Interviewer: The target is a response regulator transcription factor from Agromyces, possibly just one domain of it.

Target sequence: MTSPESTSESSGPVVVVDDHPLVRRAIVAALIQGGLPALECSVPNPDAAAAWIATLRPGSVVLDIDLGRGFEDAGRLITPILVAAGWRVIILTGNRDRETLGACLAAGAAGWVGKDHPLDEIVALIRRAVAGDEIVSYDERVRALALFREGAAGASRLALLSPREREVLDKIFEGLSAQEIAAEFIVSVHTVRTQIKSVLRKLQVPSQLSAVALVRHLQH

Starting minibinder: SEGALSEGELEAAIADLRKRLKTLRREIRDGDTSLEELESKHDTIREQAKEYQEKNDSEALYKIFKKLARARKVLDQIAEGGDYDYDFDD

A model of the two together, with the target as the first chain:
Amino acid sequence: MTSPESTSESSGPVVVVDDHPLVRRAIVAALIQGGLPALECSVPNPDAAAAWIATLRPGSVVLDIDLGRGFEDAGRLITPILVAAGWRVIILTGNRDRETLGACLAAGAAGWVGKDHPLDEIVALIRRAVAGDEIVSYDERVRALALFREGAAGASRLALLSPREREVLDKIFEGLSAQEIAAEFIVSVHTVRTQIKSVLRKLQVPSQLSAVALVRHLQH
Amino acid sequence: SEGALSEGELEAAIADLRKRLKTLRREIRDGDTSLEELESKHDTIREQAKEYQEKNDSEALYKIFKKLARARKVLDQIAEGGDYDYDFDD
């Protein structure tokens, strides 16, 4: 008599979350054909999708960053929830914004797959990621994380501004001179120039132009 | 909106799911029901709730998912033979 099957598989399902039905169904079908227990999730609200996924034994989630209809960044926002619940998160993206992908990595995502590949390549990469293989090169991961850290540091510095300093920065962004700001706030130009210097110091940028560039970057 | 339930149909579906979930939680607490049967009941409630949520984005169904997720963790602890907390505060 041969030994009984001794493997105890703790792997759960592969859940595919994408708001494009044809892509979602095609990926699920191909994963099933390859022997993986794939499920689709078409729950429209990302928070509800994450909650439903949490009702399953943990496995892997193939998660589109952009779930449409005001949920363009939902994949990034729910990744930490899924990771904390024990899921292996694989990001599926048509968006190549490395800062956003870096945020997903920082939250514990295993990597990402570009939707611009042929379906068979997407599926092959997903299968490797589910198996635990690294599908994003070390250099790509480092670059994405660095961009994320840079953006997070900028956002943290922006949060240190007082309400008045925020108002001053807003006027700089609108293109107003120190004289125009002084007139609008009914204060001296000297006061506004002091406030501008404080804004630049707190943001750790050398110029008003650099401050505007930082704000534009953090707006998307 | 195609396939969406009417307000009355959704309310009835939610009431049914809540009742079945309440029964499941009691059975987990009481310890007289096999793990296999508890798992089956959990799976059935989960799949029906998903089908309704796919057609109707509902806060009440979202709350049902959260309770099911808590029950999932308790069932996993039971399967591992460890201690578990069966208090499912609403």

Designer: However plausible they seem, all the structures and binding effects here are computed, not measured.

Interviewer: Is the K50L variant a poorer binder than the starting template?

Designer: Yes, it is predicted to be poorer. The binder's Lys50, in helix 2, hydrogen-bonds to the backbone of target Glu40 and rests against target Trp52. Leucine still touches the tryptophan but cannot form that bond, and nearby contacts with target Val43 and Ala48 fade. These losses probably explain the decline.

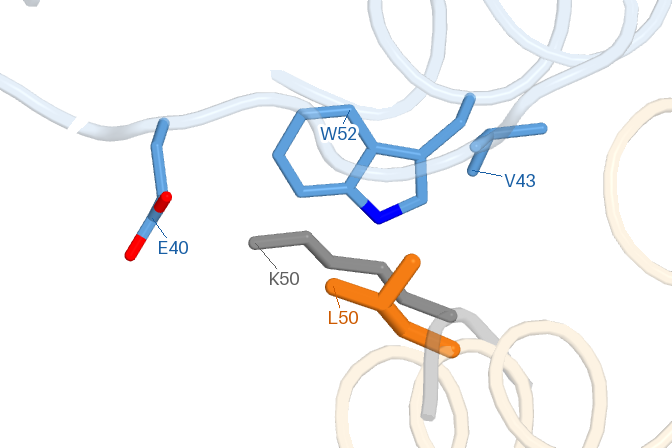
K50L near target Glu40, Val43 and Trp52, with the old side chain gray, the new one orange and target residues blue. These views use one predicted model apiece and draw its polar contacts as dashes; the discussion ignores those that don't recur across predictions.

Interviewer: Do K50L, Q53L and A69Y together disrupt association with the target?

Designer: Yes, severely, in the prediction. No reliable bound arrangement emerges. In the template, binder Gln53 touches target Ala48, while binder Ala69, in helix 3, sits against target Ala54 and Thr55. Tyrosine may be too bulky there, but the substitutions cannot be judged separately.

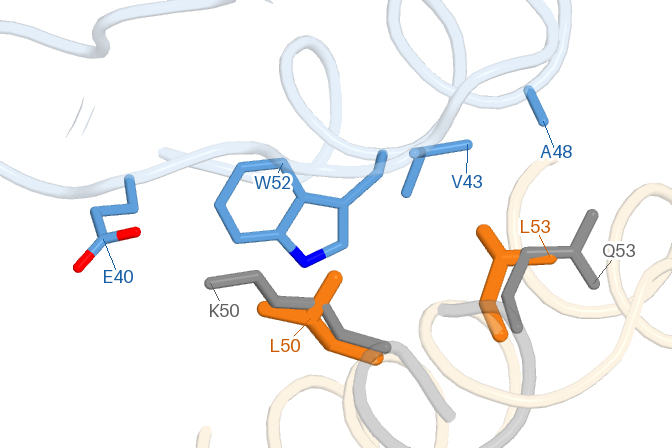
K50L and Q53L with target Glu40, Val43, Ala48 and Trp52.

Interviewer: I'm tempted to drop the variant with D57F, F65I and A69V. Would I miss a better binder?

Designer: No, drop it; predicted binding declines sharply, leaving no trustworthy complex. The binder's loop residue Asp57 normally meets target Asn45, and its Phe65, in helix 3, covers target Ala48, Ala51 and Trp52. Isoleucine and valine branch close to the backbone and may suit that helix poorly, though the cause is unresolved.

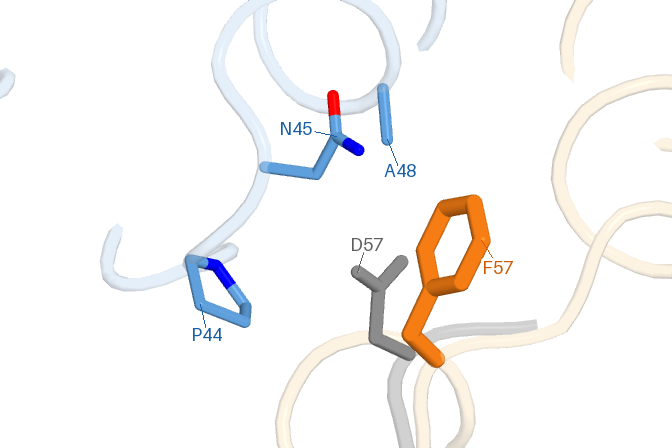
D57F laid onto the template's pose, near target Pro44, Asn45 and Ala48.

Interviewer: Is the variant with F65L, K66R and R72E a poorer binder?

Designer: Yes, far poorer by prediction, with no dependable placement. Binder Lys66 has no lasting target contact. Binder Arg72 lies along target Thr55 and Leu56, near the like-charged Arg57. Glutamate looks attractive on charge alone, yet any benefit fails to show alongside the other substitutions.

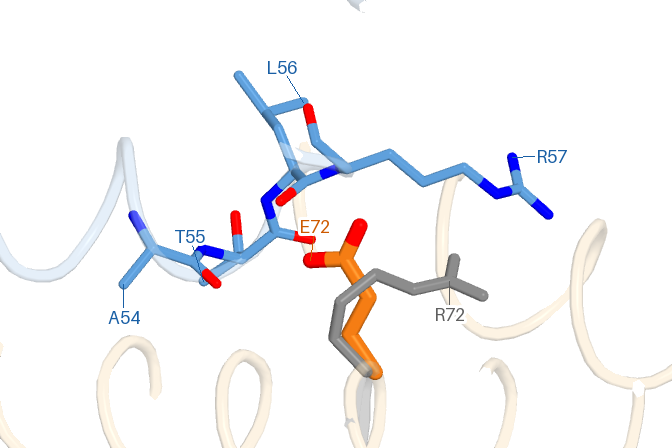
R72E laid onto the template's pose, beside target Ala54, Thr55, Leu56 and Arg57.

Interviewer: Does pairing F65Y with L68N disrupt association?

Designer: Yes, modelled association is badly disrupted, and the binder finds no settled position. Its Leu68 normally leans on target Thr55, close to the patch under binder Phe65. Both substitutions bring polar groups to a largely nonpolar contact, where they may lack hydrogen-bond partners.

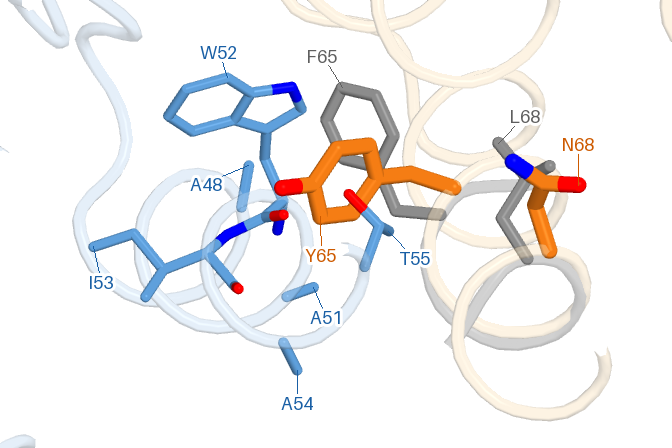
F65Y and L68N laid onto the template's pose, with target Ala48, Ala51, Trp52 and Thr55.

Interviewer: Would dropping the variant with just K50L and Q53L mean missing a better binder?

Designer: No, predicted binding falls steeply, without a credible complex. So this pair is damaging even without A69Y. It removes the polar side chains that meet target Glu40 and Ala48, although contacts alone don't explain so large a fall.

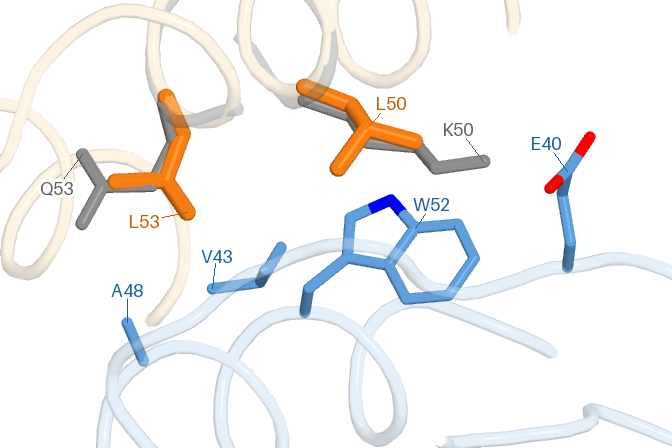
K50L and Q53L beside target Glu40, Val43, Ala48 and Trp52.

Interviewer: Is the variant combining K50L, Q53L and F65L a poorer binder?

Designer: No, it is predicted to bind better, and it becomes the template. Binder Leu65 keeps contact with target Ala51 and Trp52 and reaches Thr55 in place of Ala48. Binder Leu53 moves onto target Val43 and Trp52, and binder Leu50 also touches that tryptophan. A backbone hydrogen bond appears between binder Arg46 and target Trp52, while binder Glu54 loses touch with target Val43.

Only F65L separates this from the previous variant, so it makes the difference in this setting. I infer that the smaller side chain lets the neighboring leucines settle around the tryptophan.

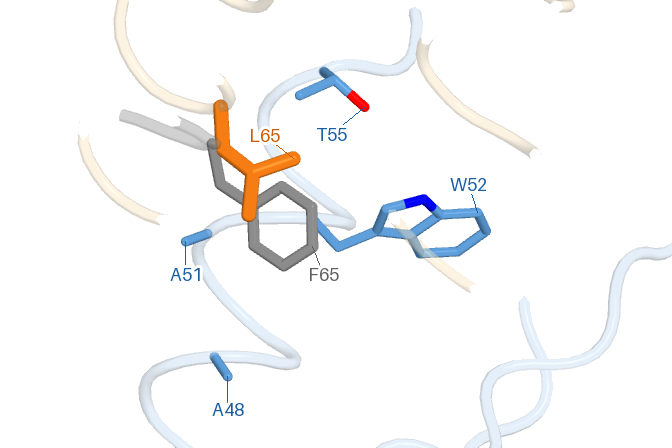
F65L with target Ala48, Ala51, Trp52 and Thr55.

Interviewer: Do L65Q and D76N disrupt the new template's association?

Designer: Yes, the predicted disruption is large, and no clear binding mode survives. Glutamine puts an amide where binder Leu65 meets a mostly nonpolar surface. Asparagine removes the charge that lets binder Asp76, in helix 3, form a salt bridge with target Arg57. Either could be costly.

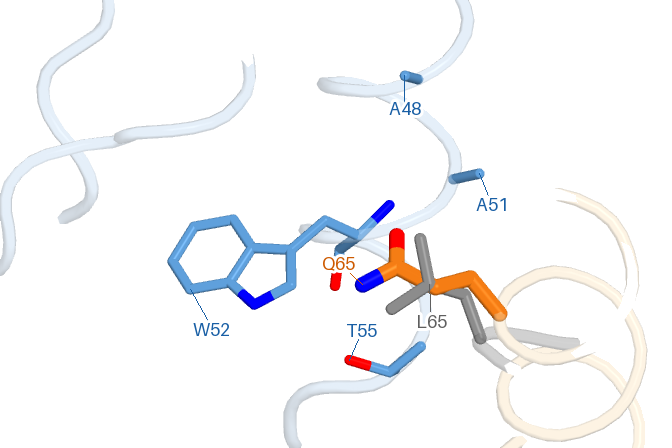
L65Q with target Ala48, Ala51, Trp52 and Thr55.

Interviewer: I'm tempted to drop Y62V. Would I miss a better binder?

Designer: Yes, keep it; predicted binding improves, making this the template. Binder Tyr62, in helix 3, touches target Ala48, and valine preserves that contact with much less bulk. Binder Leu53 now reaches target Ala48 as well, giving up Trp52. Removing the ring plausibly allows a closer fit around the small alanine.

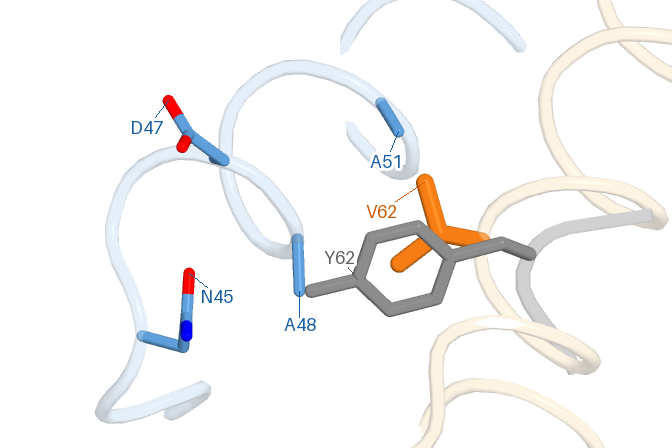
Y62V near target Asn45, Asp47, Ala48 and Ala51.

Interviewer: Is the variant with E54T and A69M a poorer binder?

Designer: Yes, it is expected to be poorer. Binder Glu54, in helix 2, hydrogen-bonds to Ser42 in a target loop. The shorter threonine touches target Ser42 and Val43 but loses the bond. Binder Met69 meets the same target Ala54 and Thr55 as alanine does. Either the missing bond or the added bulk could be responsible.

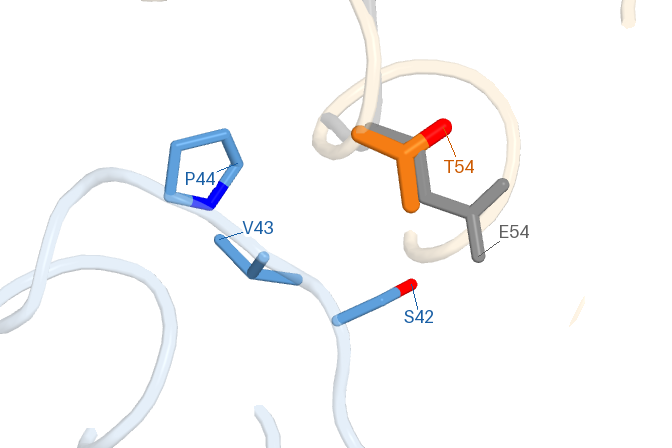
E54T beside target Ser42, Val43 and Pro44.

Interviewer: Do D16E, G31K and A69Y disrupt association?

Designer: Yes, greatly, according to the prediction, and the binder shifts position. Its residues 16, in helix 1, and 31, in a loop, have no persistent target contact before or after. Binder Tyr69 loses alanine's contacts with target Ala54 and Thr55, and binder Glu54 leaves target Ser42. Crowding by tyrosine is my suspicion, but the other substitutions could affect the fold.

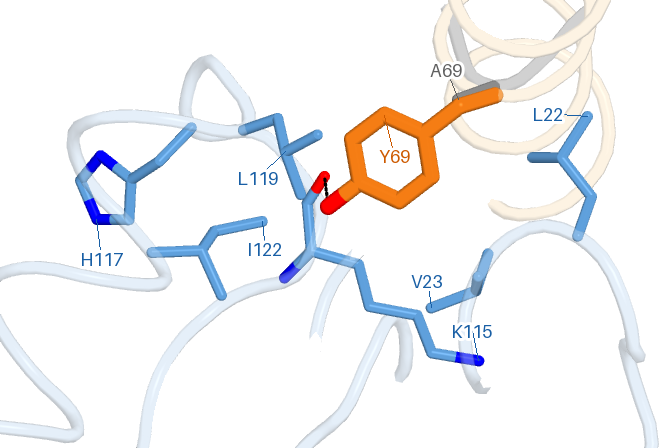
A69Y with the old binder laid onto the new pose, near target Leu22, Val23, Lys115, His117, Leu119 and Ile122.

Interviewer: If I drop the variant with L53A and R72F, do I miss a better binder?

Designer: No, computed binding declines. Binder Ala53 keeps target Val43 but no longer reaches Ala48. Binder Phe72 retains arginine's contacts with target Thr55, Leu56 and Arg57 and removes the like-charge pairing. Elsewhere contacts reshuffle, with binder Leu65 trading target Thr55 for Ala48. Perhaps the poorer filling at position 53 outweighs any charge relief.

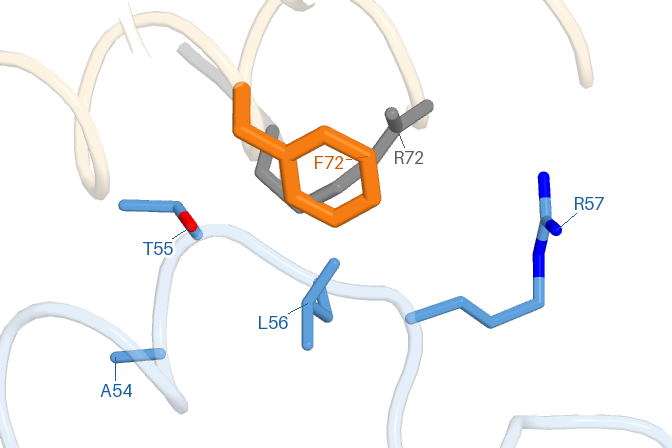
R72F with target Ala54, Thr55, Leu56 and Arg57.

Interviewer: Is the L65F variant a poorer binder?

Designer: Yes, it is predicted to be much poorer, with no convincing complex. This lone reversal replaces the leucine lying against target Ala51, Trp52 and Thr55. Phenylalanine is accommodated in the starting binder, so its rigid ring apparently conflicts with the interface as it is now arranged.

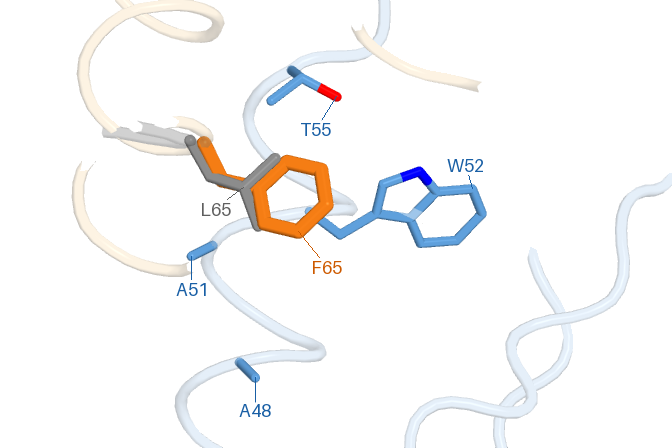
L65F against target Ala48, Ala51, Trp52 and Thr55.

Interviewer: Does L65F combined with E54D and R72W disrupt association?

Designer: Yes, modelled association again collapses, leaving the placement uncertain. Aspartate shortens the binder side chain that bonds to target Ser42, and tryptophan adds bulk beside target Thr55, Leu56 and Arg57. Since L65F alone causes a similar loss, we learn only that these additions don't rescue it.

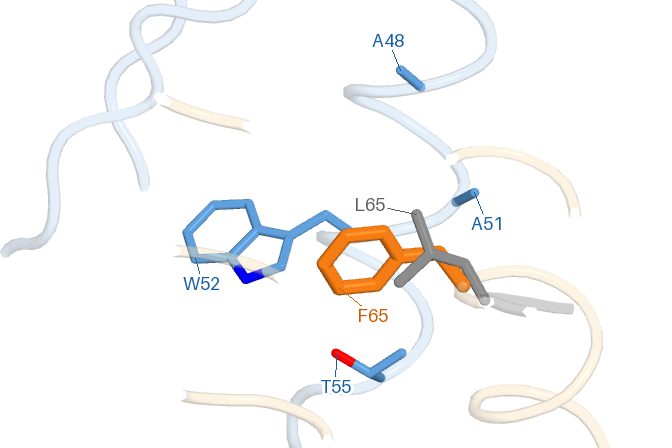
L65F near target Ala48, Ala51, Trp52 and Thr55.

Interviewer: I'm tempted to drop V74A. Would that mean missing a better binder?

Designer: No, it is predicted to bind about the same, so the template stays. Binder position 74 is in helix 3, but neither valine nor alanine there consistently touches the target, which fits the neutral result.

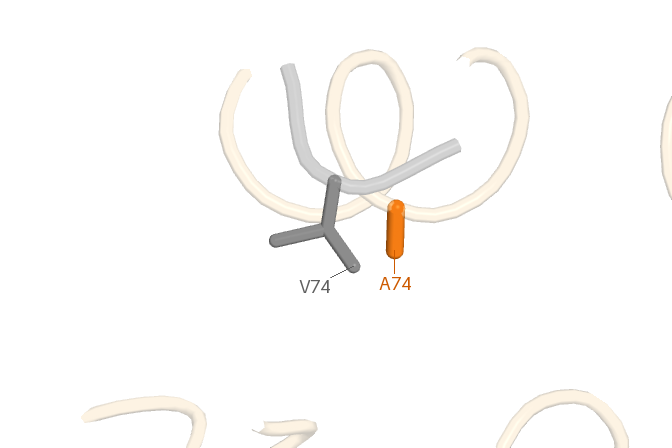
V74A, with no target residue close enough to be drawn.

Interviewer: Is the variant with L50E, L65F and D76R a poorer binder?

Designer: Yes, far poorer in the prediction. Binder Glu50 adds a hydrogen bond to target Trp52, and binder Phe65 touches the same residues as leucine. Binder Lys66 gains a salt bridge with target Asp47, and binder Arg72 bonds to the backbone of target Thr55. However, binder Arg76 touches target Pro58 and forfeits the salt bridge with Arg57, while binder Arg46 loses its hold on target Trp52 and binder Glu54 its packing against target Ser42. The charge reversal and the ring at 65 are both plausible causes.

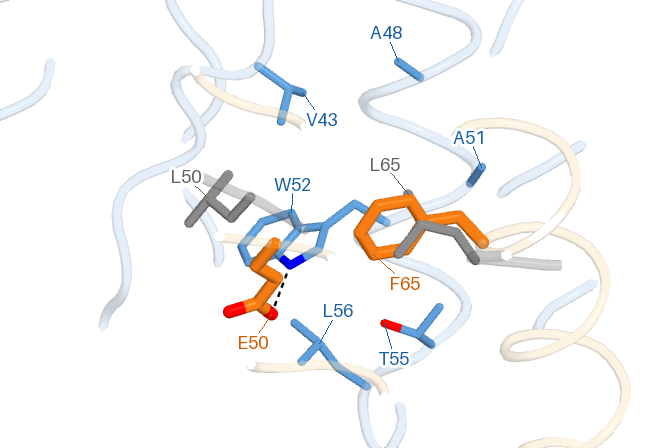
L65F and L50E with target Val43, Ala48, Ala51, Trp52, Thr55 and Leu56.

Interviewer: Do R20K and L50E disrupt association?

Designer: No, association is predicted to improve, and this becomes the template. Where binder Leu50 only touches target Trp52, glutamate keeps that contact, adds Val43, and hydrogen-bonds to both the backbone and side chain of target Ser42. Binder Glu54 gives up its own bond to that serine. Binder position 20, in helix 1, stays clear of the target with either residue. Glu50 is therefore the likelier contributor, though its effect isn't isolated.

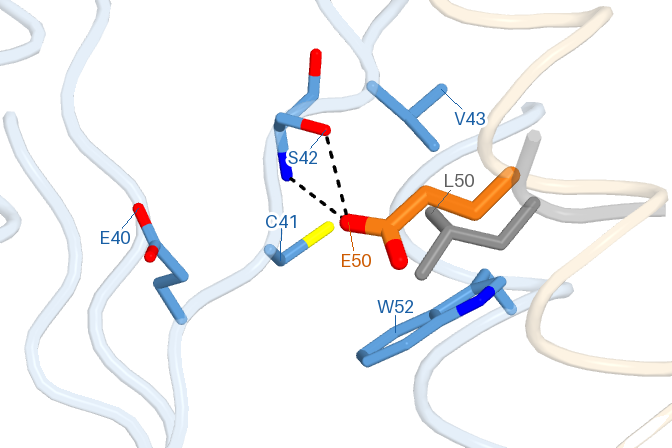
L50E with target Glu40, Cys41, Ser42, Val43 and Trp52.

Interviewer: Which design comes out best overall?

Designer: That last template, carrying R20K, K50E, Q53L, Y62V and F65L relative to the start. It is predicted to bind far better than the starting binder, with a confidently modelled interface.

Final sequence: SEGALSEGELEAAIADLRKKLKTLRREIRDGDTSLEELESKHDTIREQAEEYLEKNDSEALVKILKKLARARKVLDQIAEGGDYDYDFDD

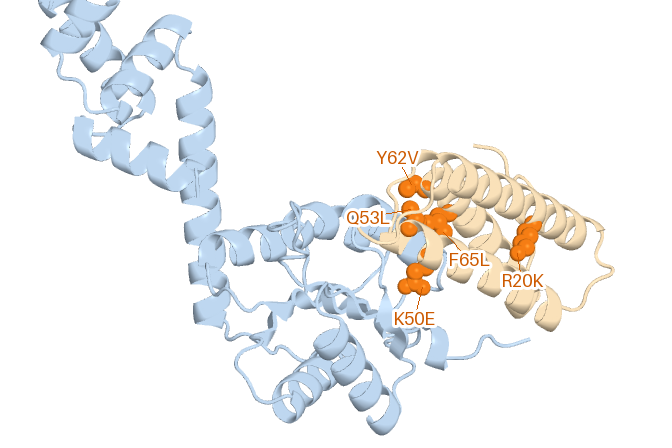
The whole final complex, with the target pale blue, the binder pale orange and side chains that differ from the start as orange spheres.

Interviewer: What does this target want from a binder?

Designer: The predictions favor moderately sized nonpolar side chains over the target's Val43, Ala48, Ala51, Trp52 and Thr55. On the binder, that means Leu53, Val62 and especially Leu65, supported by Leu68 and a small Ala69. Binder His42, Arg46 and Arg72 also lie against target Thr55, with Arg46 making a backbone hydrogen bond to Trp52.

Around that patch, they favor polar partners: binder Glu50 bonding to target Ser42, with binder Glu54 alongside, and binder Glu39 and Asp76 forming salt bridges with target Arg57.

They argue against restoring phenylalanine at binder position 65 once its neighbors have changed. Polar residues at 65 or 68, larger ones at 69 and loss of the negative charge at 76 also look unfavorable, though that evidence comes only from combined substitutions. Positions 50, 53 and 65 are best judged together, because the same leucine pair is predicted to weaken binding beside Phe65 and to belong to a stronger binder beside Leu65.